Tuning an antibody Fv against a bacterial GIY-YIG nuclease family protein

The starting design was an antibody Fv whose loops rested mainly on the beta strands of a bacterial GIY-YIG nuclease family protein. All structures and binding effects described here were computed from models, not measured.

Target sequence: MGAQAVSYQLLLQVREGLRLEIGALGPCRLPAGLYVYTGSARRGLEARIARHRRREKPRRWHIDWLTTHPAVEILAVLRSTLPECELNRATAGEIPVPGFGASDCRTGCGAHLKWIGP

Starting design: VH: EVQLVESGAEVKKPGSSVKVSCKASGYTSKHLIIHWVRQAPGQGLEWMGGIVLNVGLAYYAQKFQGRVTITADESTSTAYMELSSLRSEDTAVYYCARLLSLNLRSLGVWGQGTTVTVSS VL: QSALTQPASVSGSLGQSVTISCTGTSSEVGDYNVHSWYQQHPGKAPNLMIYETNRASGVSNRFSGSKSGNTASLTISGLQAEDEADYYCSSIASDSDLVFGGGTKLTVL

Structure prediction before any mutation:
């Protein structure tokens, strides 16, 4: 009997350095390179992932500012049975945008978007 | 520039596991991405998953989620694919291949293939 | 994983041209998705021939790729005996980061 995935990661390529106004986070800088975004869905995990793959959509979550941007591409989707914050803490990387994707985080993750190198 | 060399052929019993290695040699960029593709006798190519080798981030085809584990050892530039609970239909040649470029999703360099035979 | 549809076989005579098709959905082949073509001789690993419409390094200009709507095409002109092989297309799918077509056996007559 196998456990169901509850969390996911988007492996993102950002092709050029970006300066964006990301909702309430305000002006943000993202160096070019490879990124990991960590999210979860208790229900409809695959529908959530499919929404992330669409480039045309309203921007509601921080991640939408990236997935709708022409310089950003989703290279792969990683699925996990770990809770979102546990998975995010297990992912090494720098945090260029404090608070990104972490508005509901109570575990002190800093952000749920990690930059893992150029 | 990069060459991929896989481990040798394996004969396995149903219910066991197999672990195939894929060693990269030559100059590499910081992000070396290795994919695994298998081919059963007389059949087509089937993508299994991949890994960003230098950080160990693995991702999988849905069909194989839970049965396949892809890992890496950055110090030796080696990726590993382990398939568990083997069945006779897992008999195939297992290839590793390198992504040509991050933004192209094209497999530009292939290993020689590892034949795995599952029989009782 | 055979969401990409290829003919099972095609044939052509020496010196002629053949085209192998690969049809998917707009999320697989159309829009912004990159597709590729691989050649595989018996007992050998696949070899990348075309990515998008570009030839891979060392590939003869007899091989060309194109895409229209949801169909990618591989055209081989001036057929030679060594072109006899299996040919696979690849792309992404809505539920997979990579998928291959079922493959096409090319016979050179």
């Amino acid at each position: 009997m196998g456990a169901q995935a509850v969390s996911y990661q988007l492996l993102l390529q950002v092709r050029e350095g970006l300066r964006l106004e990301i909702g309430a986070l305000g002006p943000c800088r993202l160096p070019a390179g490879l990124y990991v975004y960590t999210g979860s869905a208790r229900r409809g995990l695959e529908a959530r992932i499919a929404r992330h793959r669409r480039r045309e959509k309203p921007r509601r979550w921080h991640i939408d500012w990236l997935t709708t941007h022409p310089a950003v591409e989703i290279l792969a989707v990683l699925r996990s049975t770990l809770p979102e914050c546990e998975l995010n803490r297990a992912t090494a990387g720098e945090i260029p945008v404090p608070g990104f994707g972490a508005s509901d985080c109570r575990t002190g993750c800093g952000a749920h978007l990690k930059w893992i190198g150029p | 520039e990069v060459q991929l060399v896989e481990s040798g052929a394996e004969v396995k019993k149903p219910g066991s596991s197999v672990k195939v290695s894929c060693k990269a040699s030559g100059y590499t960029s910081k992000h070396l991405i290795i994919h695994w593709v298998r081919q059963a006798p007389g059949q087509g190519l089937e993508w299994m998953g991949g890994i960003v080798l230098n950080v160990g981030l693995a991702y999988y085809a849905q069909k194989f989620q839970g049965r396949v584990t892809i890992t890496a050892d950055e110090s030796t530039s080696t990726a590993y694919m382990e398939l568990s609970s083997l069945r006779s239909e897992d008999t195939a040649v297992y290839y590793c291949a390198r992504l040509l470029s991050l933004n192209l999703r094209s497999l530009g360099v292939w290993g020689q293939g590892t034949t795995v035979t599952v029989s009782s | 994983q055979s969401a990409l549809t290829q003919p099972a076989s095609v044939s052509g005579s020496l010196g002629q041209s053949v085209t192998i098709s690969c049809t998917g959905t707009s999320s697989e082949v159309g829009d912004y998705n990159v597709h590729s073509w691989y050649q595989q001789h018996p007992g050998k690993a696949p070899n990348l021939m075309i990515y998008e419409t570009n030839r891979a390094s060392g590939v003869s200009n007899r091989f060309s790729g194109s895409k229209s709507g949801n169909t990618a095409s591989l055209t081989i002109s001036g057929l030679q005996a060594e072109d006899e092989a299996d040919y696979y297309c690849s792309s992404i799918a809505s539920d997979s980061d990579l998928v291959f077509g079922g493959g096409t056996k090319l016979t050179v007559l």

Residues are numbered sequentially along each chain, not by an antibody scheme. Binder residues are marked heavy or light, and the rest belong to the target.

Heavy His31 lay against Leu34, Ile116 and Gly117 and hydrogen-bonded to the target's C-terminal backbone, while heavy Lys30 touched Pro118. In CDR-H2, heavy Val52, Val55, Leu57 and Tyr59 covered a nonpolar target surface formed by Leu11, Ala76, Leu78 and Ile116. Salt bridges joined heavy Arg105 to Glu73 and light Asp97 to Arg53, and light Tyr32 leaned on Arg55.

Round 1 made the change heavy L102K, which was computed to be favorable. The leucine, in CDR-H3, had only grazed Gln13, and the lysine grazed Gln13 and Arg15. Such faint contacts do not explain the gain, although lysine may suit a position that lies partly in solvent. This variant became the running best.

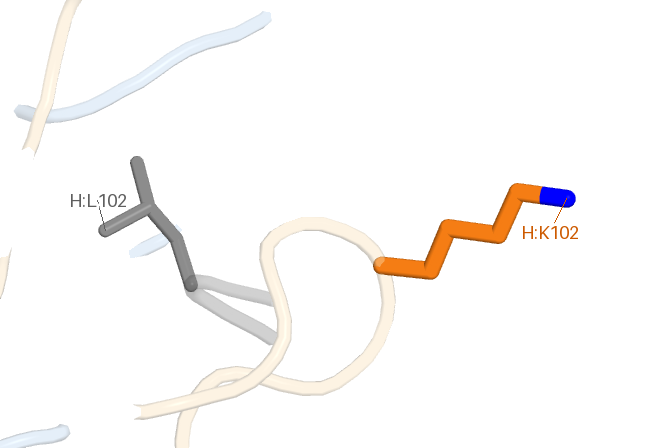
Heavy L102K is shown with the old binder laid onto the new pose, the old side chain gray and the new one orange; target residues, blue in close-ups, are too distant to be drawn here. Dashes in these pictures mark polar contacts in a single prediction; the description keeps to bonds found in a majority of the models.

In round 2, heavy L57Y gave a much poorer predicted binder than the running best. The leucine had nestled against Leu78, whereas the tyrosine variant could not be placed reliably on the target. A larger ring with a polar hydroxyl may fit badly where two aliphatic side chains had met.

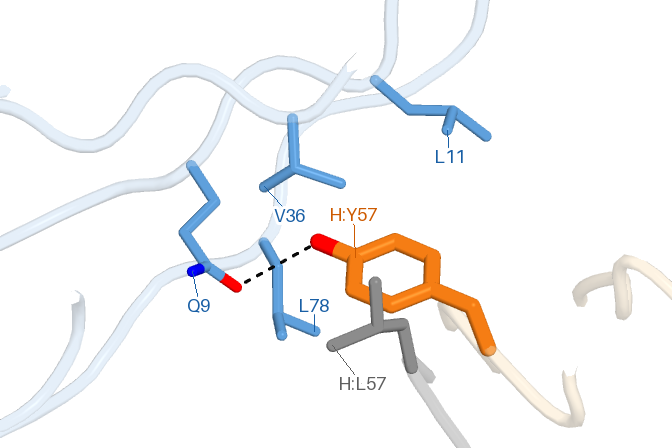
Heavy L57Y is shown with target Gln9, Leu11, Val36 and Leu78.

Round 3 combined heavy L104V with light D97Y, and predicted binding was far weaker. Heavy Leu104 had rested on Gln13, Leu34 and Leu75. Light Asp97 had paired with Arg53, touched Ala76 and hydrogen-bonded to the Val77 backbone. No dependable pose emerged. Valine has a shorter reach and tyrosine lacks the negative charge, so either change could have been responsible.

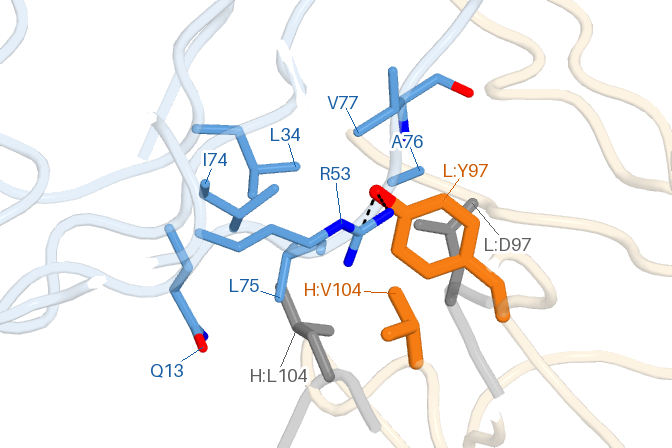
Light D97Y and heavy L104V appear with target Gln13, Leu34, Arg53, Ile74, Leu75, Ala76 and Val77.

Heavy A58L, in round 4, was predicted to diminish binding greatly. The alanine had just brushed Leu78, and with leucine the binding geometry became uncertain. Extra bulk here may have disturbed the neighboring contact residues, heavy Leu57 and Tyr59.

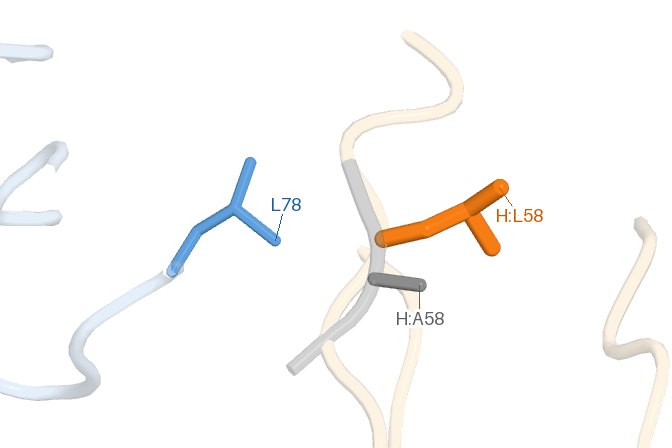
Heavy A58L is shown beside target Leu78.

Round 5 tested light V34E/D97I, which was computed to be strongly unfavorable. Light Val34 had lain at the edge of Glu73, and light Asp97 had engaged Arg53, Ala76 and Val77. The variant had no trustworthy pose. An acid near Glu73 could be repelled, and isoleucine cannot form a salt bridge, but the two effects could not be separated.

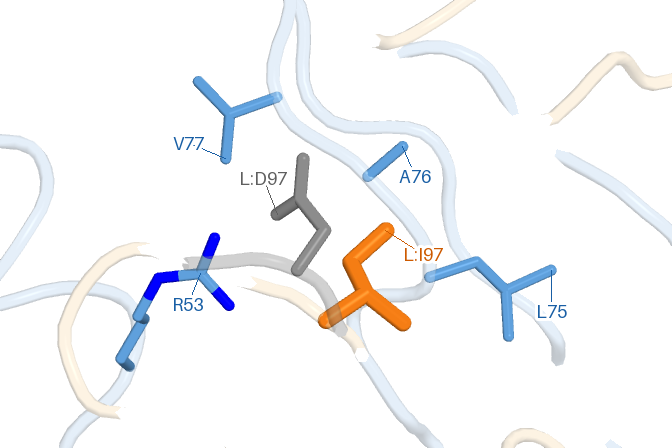
Light D97I is shown with target Arg53, Leu75, Ala76 and Val77.

Round 6 introduced light E28D/G30R, which was predicted to boost binding. Neither CDR-L1 position held a lasting contact with the target before or after, so the contacts leave the gain unexplained. An effect on loop shape is possible. Both changes joined heavy L102K in the running best.

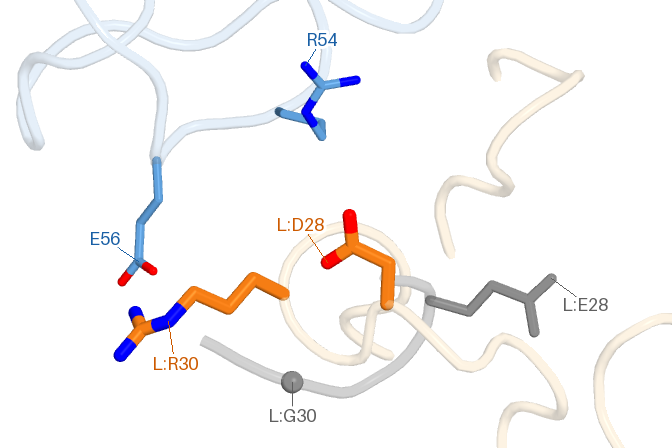
Light E28D/G30R is shown with target Arg54 and Glu56, the old binder laid onto the new pose.

The round 7 variant, heavy K102L/L104F, was expected to be a much weaker binder. The restored heavy Leu102 settled on Gln13 and Leu75, the former partners of heavy Leu104, while the phenylalanine found no lasting contact. Heavy His31 also lost its hydrogen bond to the Ile116 backbone. The new packing apparently did not make up for what was given up.

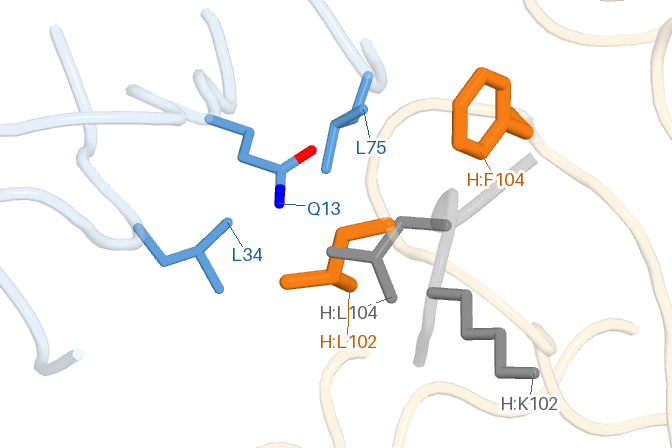
Heavy K102L/L104F is shown with target Gln13, Leu34 and Leu75, the old binder laid onto the new pose.

With heavy A58G/L104F in round 8, predicted binding was weaker. The glycine brushed Leu78 as alanine had. The phenylalanine kept the leucine's contacts with Gln13 and Leu75 and added Leu34, and heavy Val55 reached Ile116, but the hydrogen bond from heavy His31 again disappeared. That loss, or greater loop flexibility from glycine, may have outweighed the extra packing.

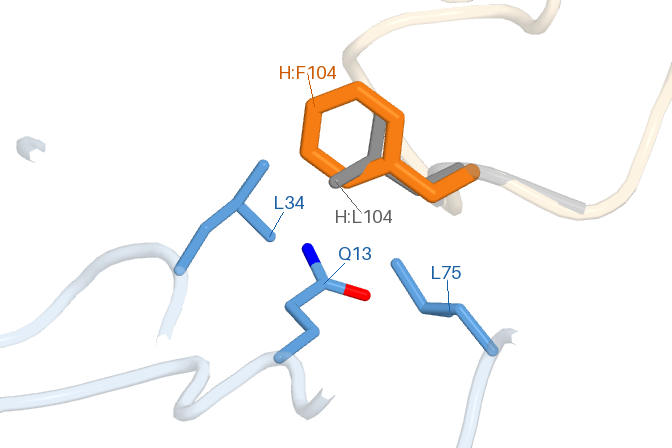
Heavy L104F is shown with target Gln13, Leu34 and Leu75.

Round 9 paired heavy K102L with light L98I and produced a far poorer predicted binder. Heavy Lys102 had only skimmed Gln13 and Arg15, and light Leu98 had no regular partner on the target, yet the variant could not be positioned with confidence. Undoing round 1 probably contributed, and the beta-branched isoleucine might have altered CDR-L3.

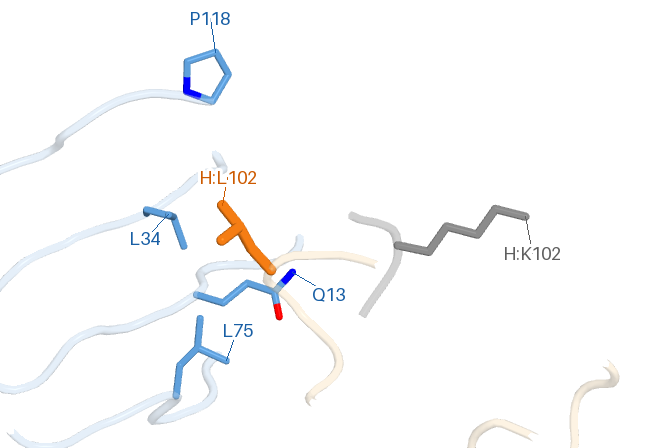
Heavy K102L is shown with target Gln13, Leu34, Leu75 and Pro118, the variant laid onto the earlier design's pose.

In round 10, heavy L104F together with light S96D was computed to be unfavorable. The phenylalanine again added Leu34 to Gln13 and Leu75, and light Asp96 formed a salt bridge with Arg53, which the serine had scarcely reached. The pose shifted, bringing heavy Ile33 and Val52 onto Leu34 and heavy Leu57 onto Val36. However, heavy Tyr59 left Leu78, and light Asp97 lost its Arg53 salt bridge and Ala76 contact. The older arrangement seems to have been worth more.

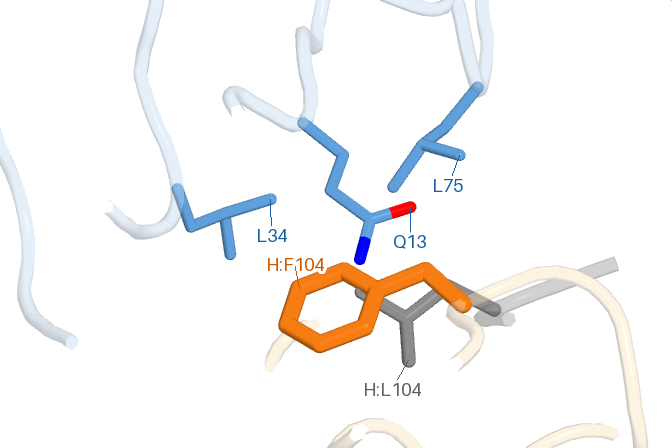
Heavy L104F appears beside target Gln13, Leu34 and Leu75.

Heavy K102L and light N33K, the changes of round 11, were predicted to diminish binding sharply. The leucine lost even the lysine's faint contacts with Gln13 and Arg15, and light position 33 had no stable target contact in either form. The contacts do not account for so large a drop, although its direction agreed with round 1.

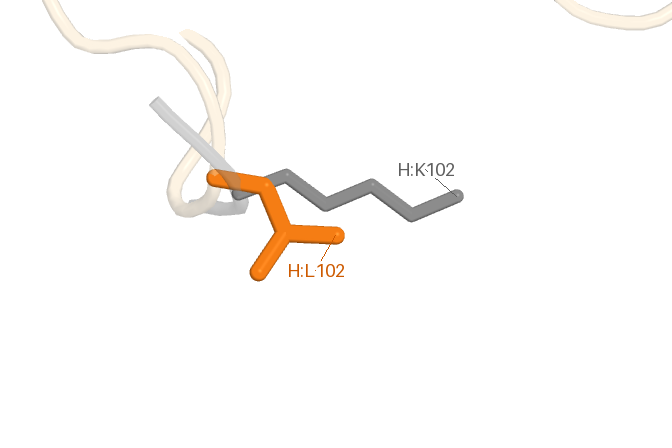
Heavy K102L is shown with no target residue near enough to be drawn.

Round 12 tried heavy H31A/K102L, and predicted binding was much weaker. Heavy His31 had fitted against Leu34, Ile116 and Gly117 and bonded to the Ile116 backbone, whereas alanine merely grazed Leu34 and Pro118. Heavy Leu102 gained a backbone hydrogen bond to Gln13, and CDR-H2 picked up contacts with Leu11, Val36 and Ile116. Losing a ring that both packs and hydrogen-bonds was plausibly costly, but its share cannot be separated from that of heavy K102L.

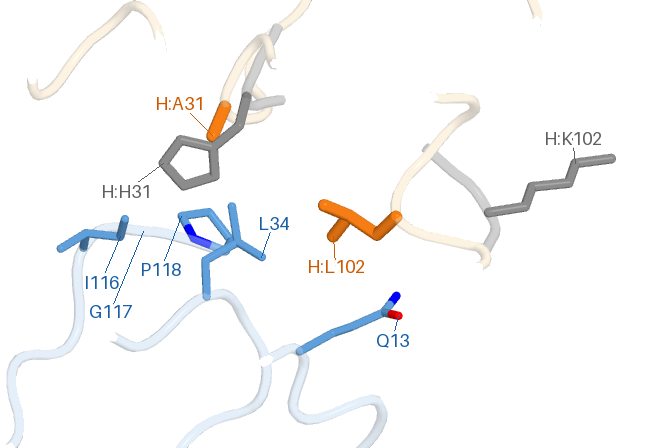
Heavy H31A/K102L is shown with target Gln13, Leu34, Ile116, Gly117 and Pro118.

Round 13 made light S96D alone, giving a poorer predicted binder. The new aspartate turned a glancing contact with Arg53 into a salt bridge, and heavy Val55 met Ile116. As in round 10, light Asp97 lost its own bridge and its contact with Ala76. The adjacent acids apparently competed for one arginine, so the change moved a salt bridge instead of adding one.

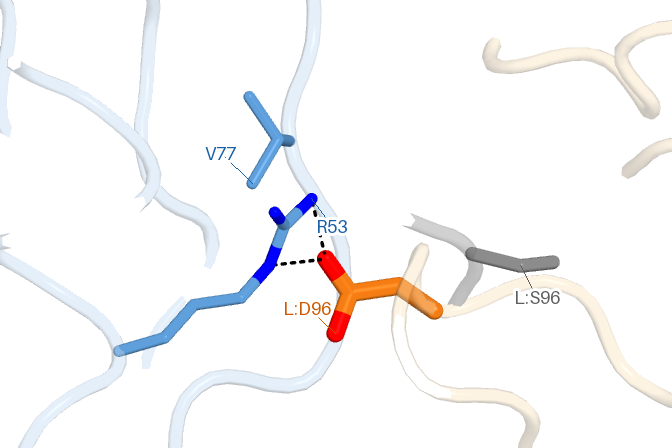
Light S96D is shown with target Arg53 and Val77.

The round 14 variant, light D31E/S96G, was expected to be a weaker binder. Light Glu31 formed a salt bridge with Arg53 that the shorter aspartate had not, but it also approached the like charge of Glu73. The glycine only skimmed Arg53 and Val77. New contacts linked heavy Tyr59 to Leu11, heavy Gln62 to Arg79 and light Ala93 to Arg53, yet light Asp97 again lost its salt bridge and Ala76 contact. That displacement and charge repulsion are both plausible causes.

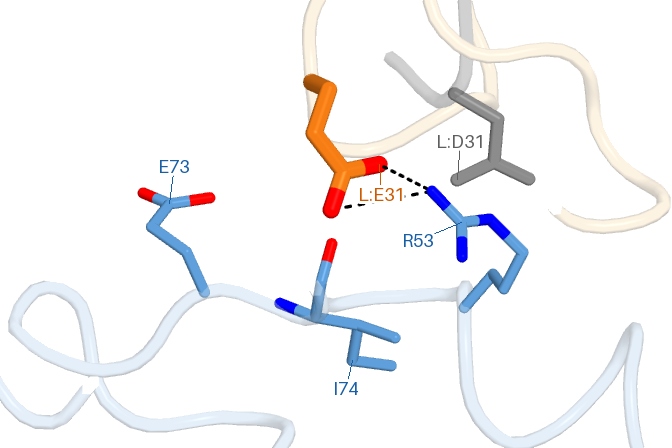
Light D31E is shown with target Arg53, Glu73 and Ile74, the old binder laid onto the new pose.

In round 15, heavy Y59K/L104F was computed to be highly unfavorable. Heavy Tyr59 had covered Ala76 and Leu78, and heavy Leu104 had covered Gln13 and Leu75. The variant yielded no convincing pose. Lysine would put a charge on a nonpolar patch, though the phenylalanine may also have contributed.

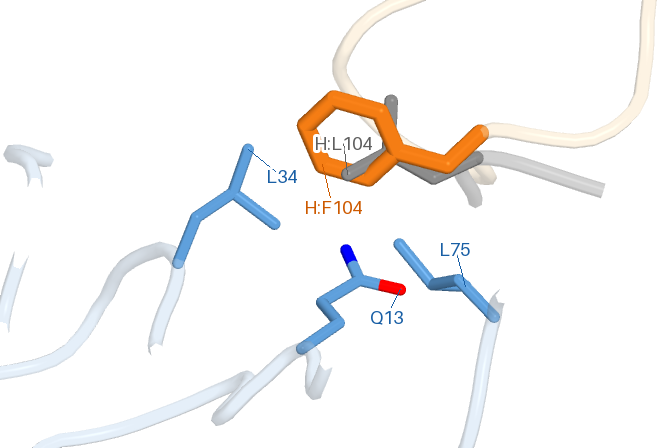
Heavy L104F is drawn with target Gln13, Leu34 and Leu75.

The overall best was the round 6 design, carrying heavy L102K and light E28D/G30R. It was a far better predicted binder than the start, and its interface was modelled with moderate confidence.

Final design: VH: EVQLVESGAEVKKPGSSVKVSCKASGYTSKHLIIHWVRQAPGQGLEWMGGIVLNVGLAYYAQKFQGRVTITADESTSTAYMELSSLRSEDTAVYYCARLLSKNLRSLGVWGQGTTVTVSS VL: QSALTQPASVSGSLGQSVTISCTGTSSDVRDYNVHSWYQQHPGKAPNLMIYETNRASGVSNRFSGSKSGNTASLTISGLQAEDEADYYCSSIASDSDLVFGGGTKLTVL

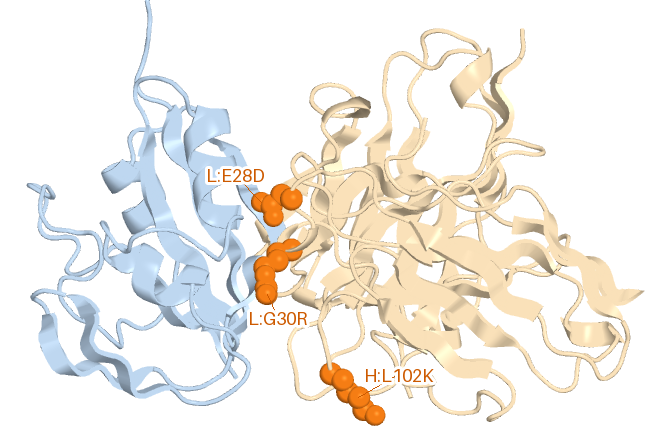
The whole final complex is shown with the target pale blue, the binder pale orange and the side chains that differ from the start as orange spheres.

The predictions favor a binder that covers this target's strands with closely fitting, uncharged side chains: heavy Val52 on Leu11, heavy Leu57 on Leu78, heavy Tyr59 on Ala76 and Leu78, and heavy Leu104 on Gln13 and Leu75. Around that patch, the preferred model has heavy His31 packing and hydrogen-bonding at Ile116, a positive heavy Arg105 facing Glu73, and a negative light Asp97 facing Arg53. At the margins, the predictions favor heavy Lys102 and the pair light Asp28 and Arg30, for reasons the contacts do not reveal.

They disfavor tyrosine at heavy 57, leucine at heavy 58, and additional acids that draw Arg53 away from light Asp97. Variants replacing heavy His31, Tyr59 or Leu104, or light Asp97, also fared worse, although each carried a second change. Against this target, the predictions favor keeping the established contacts over trading them for new ones.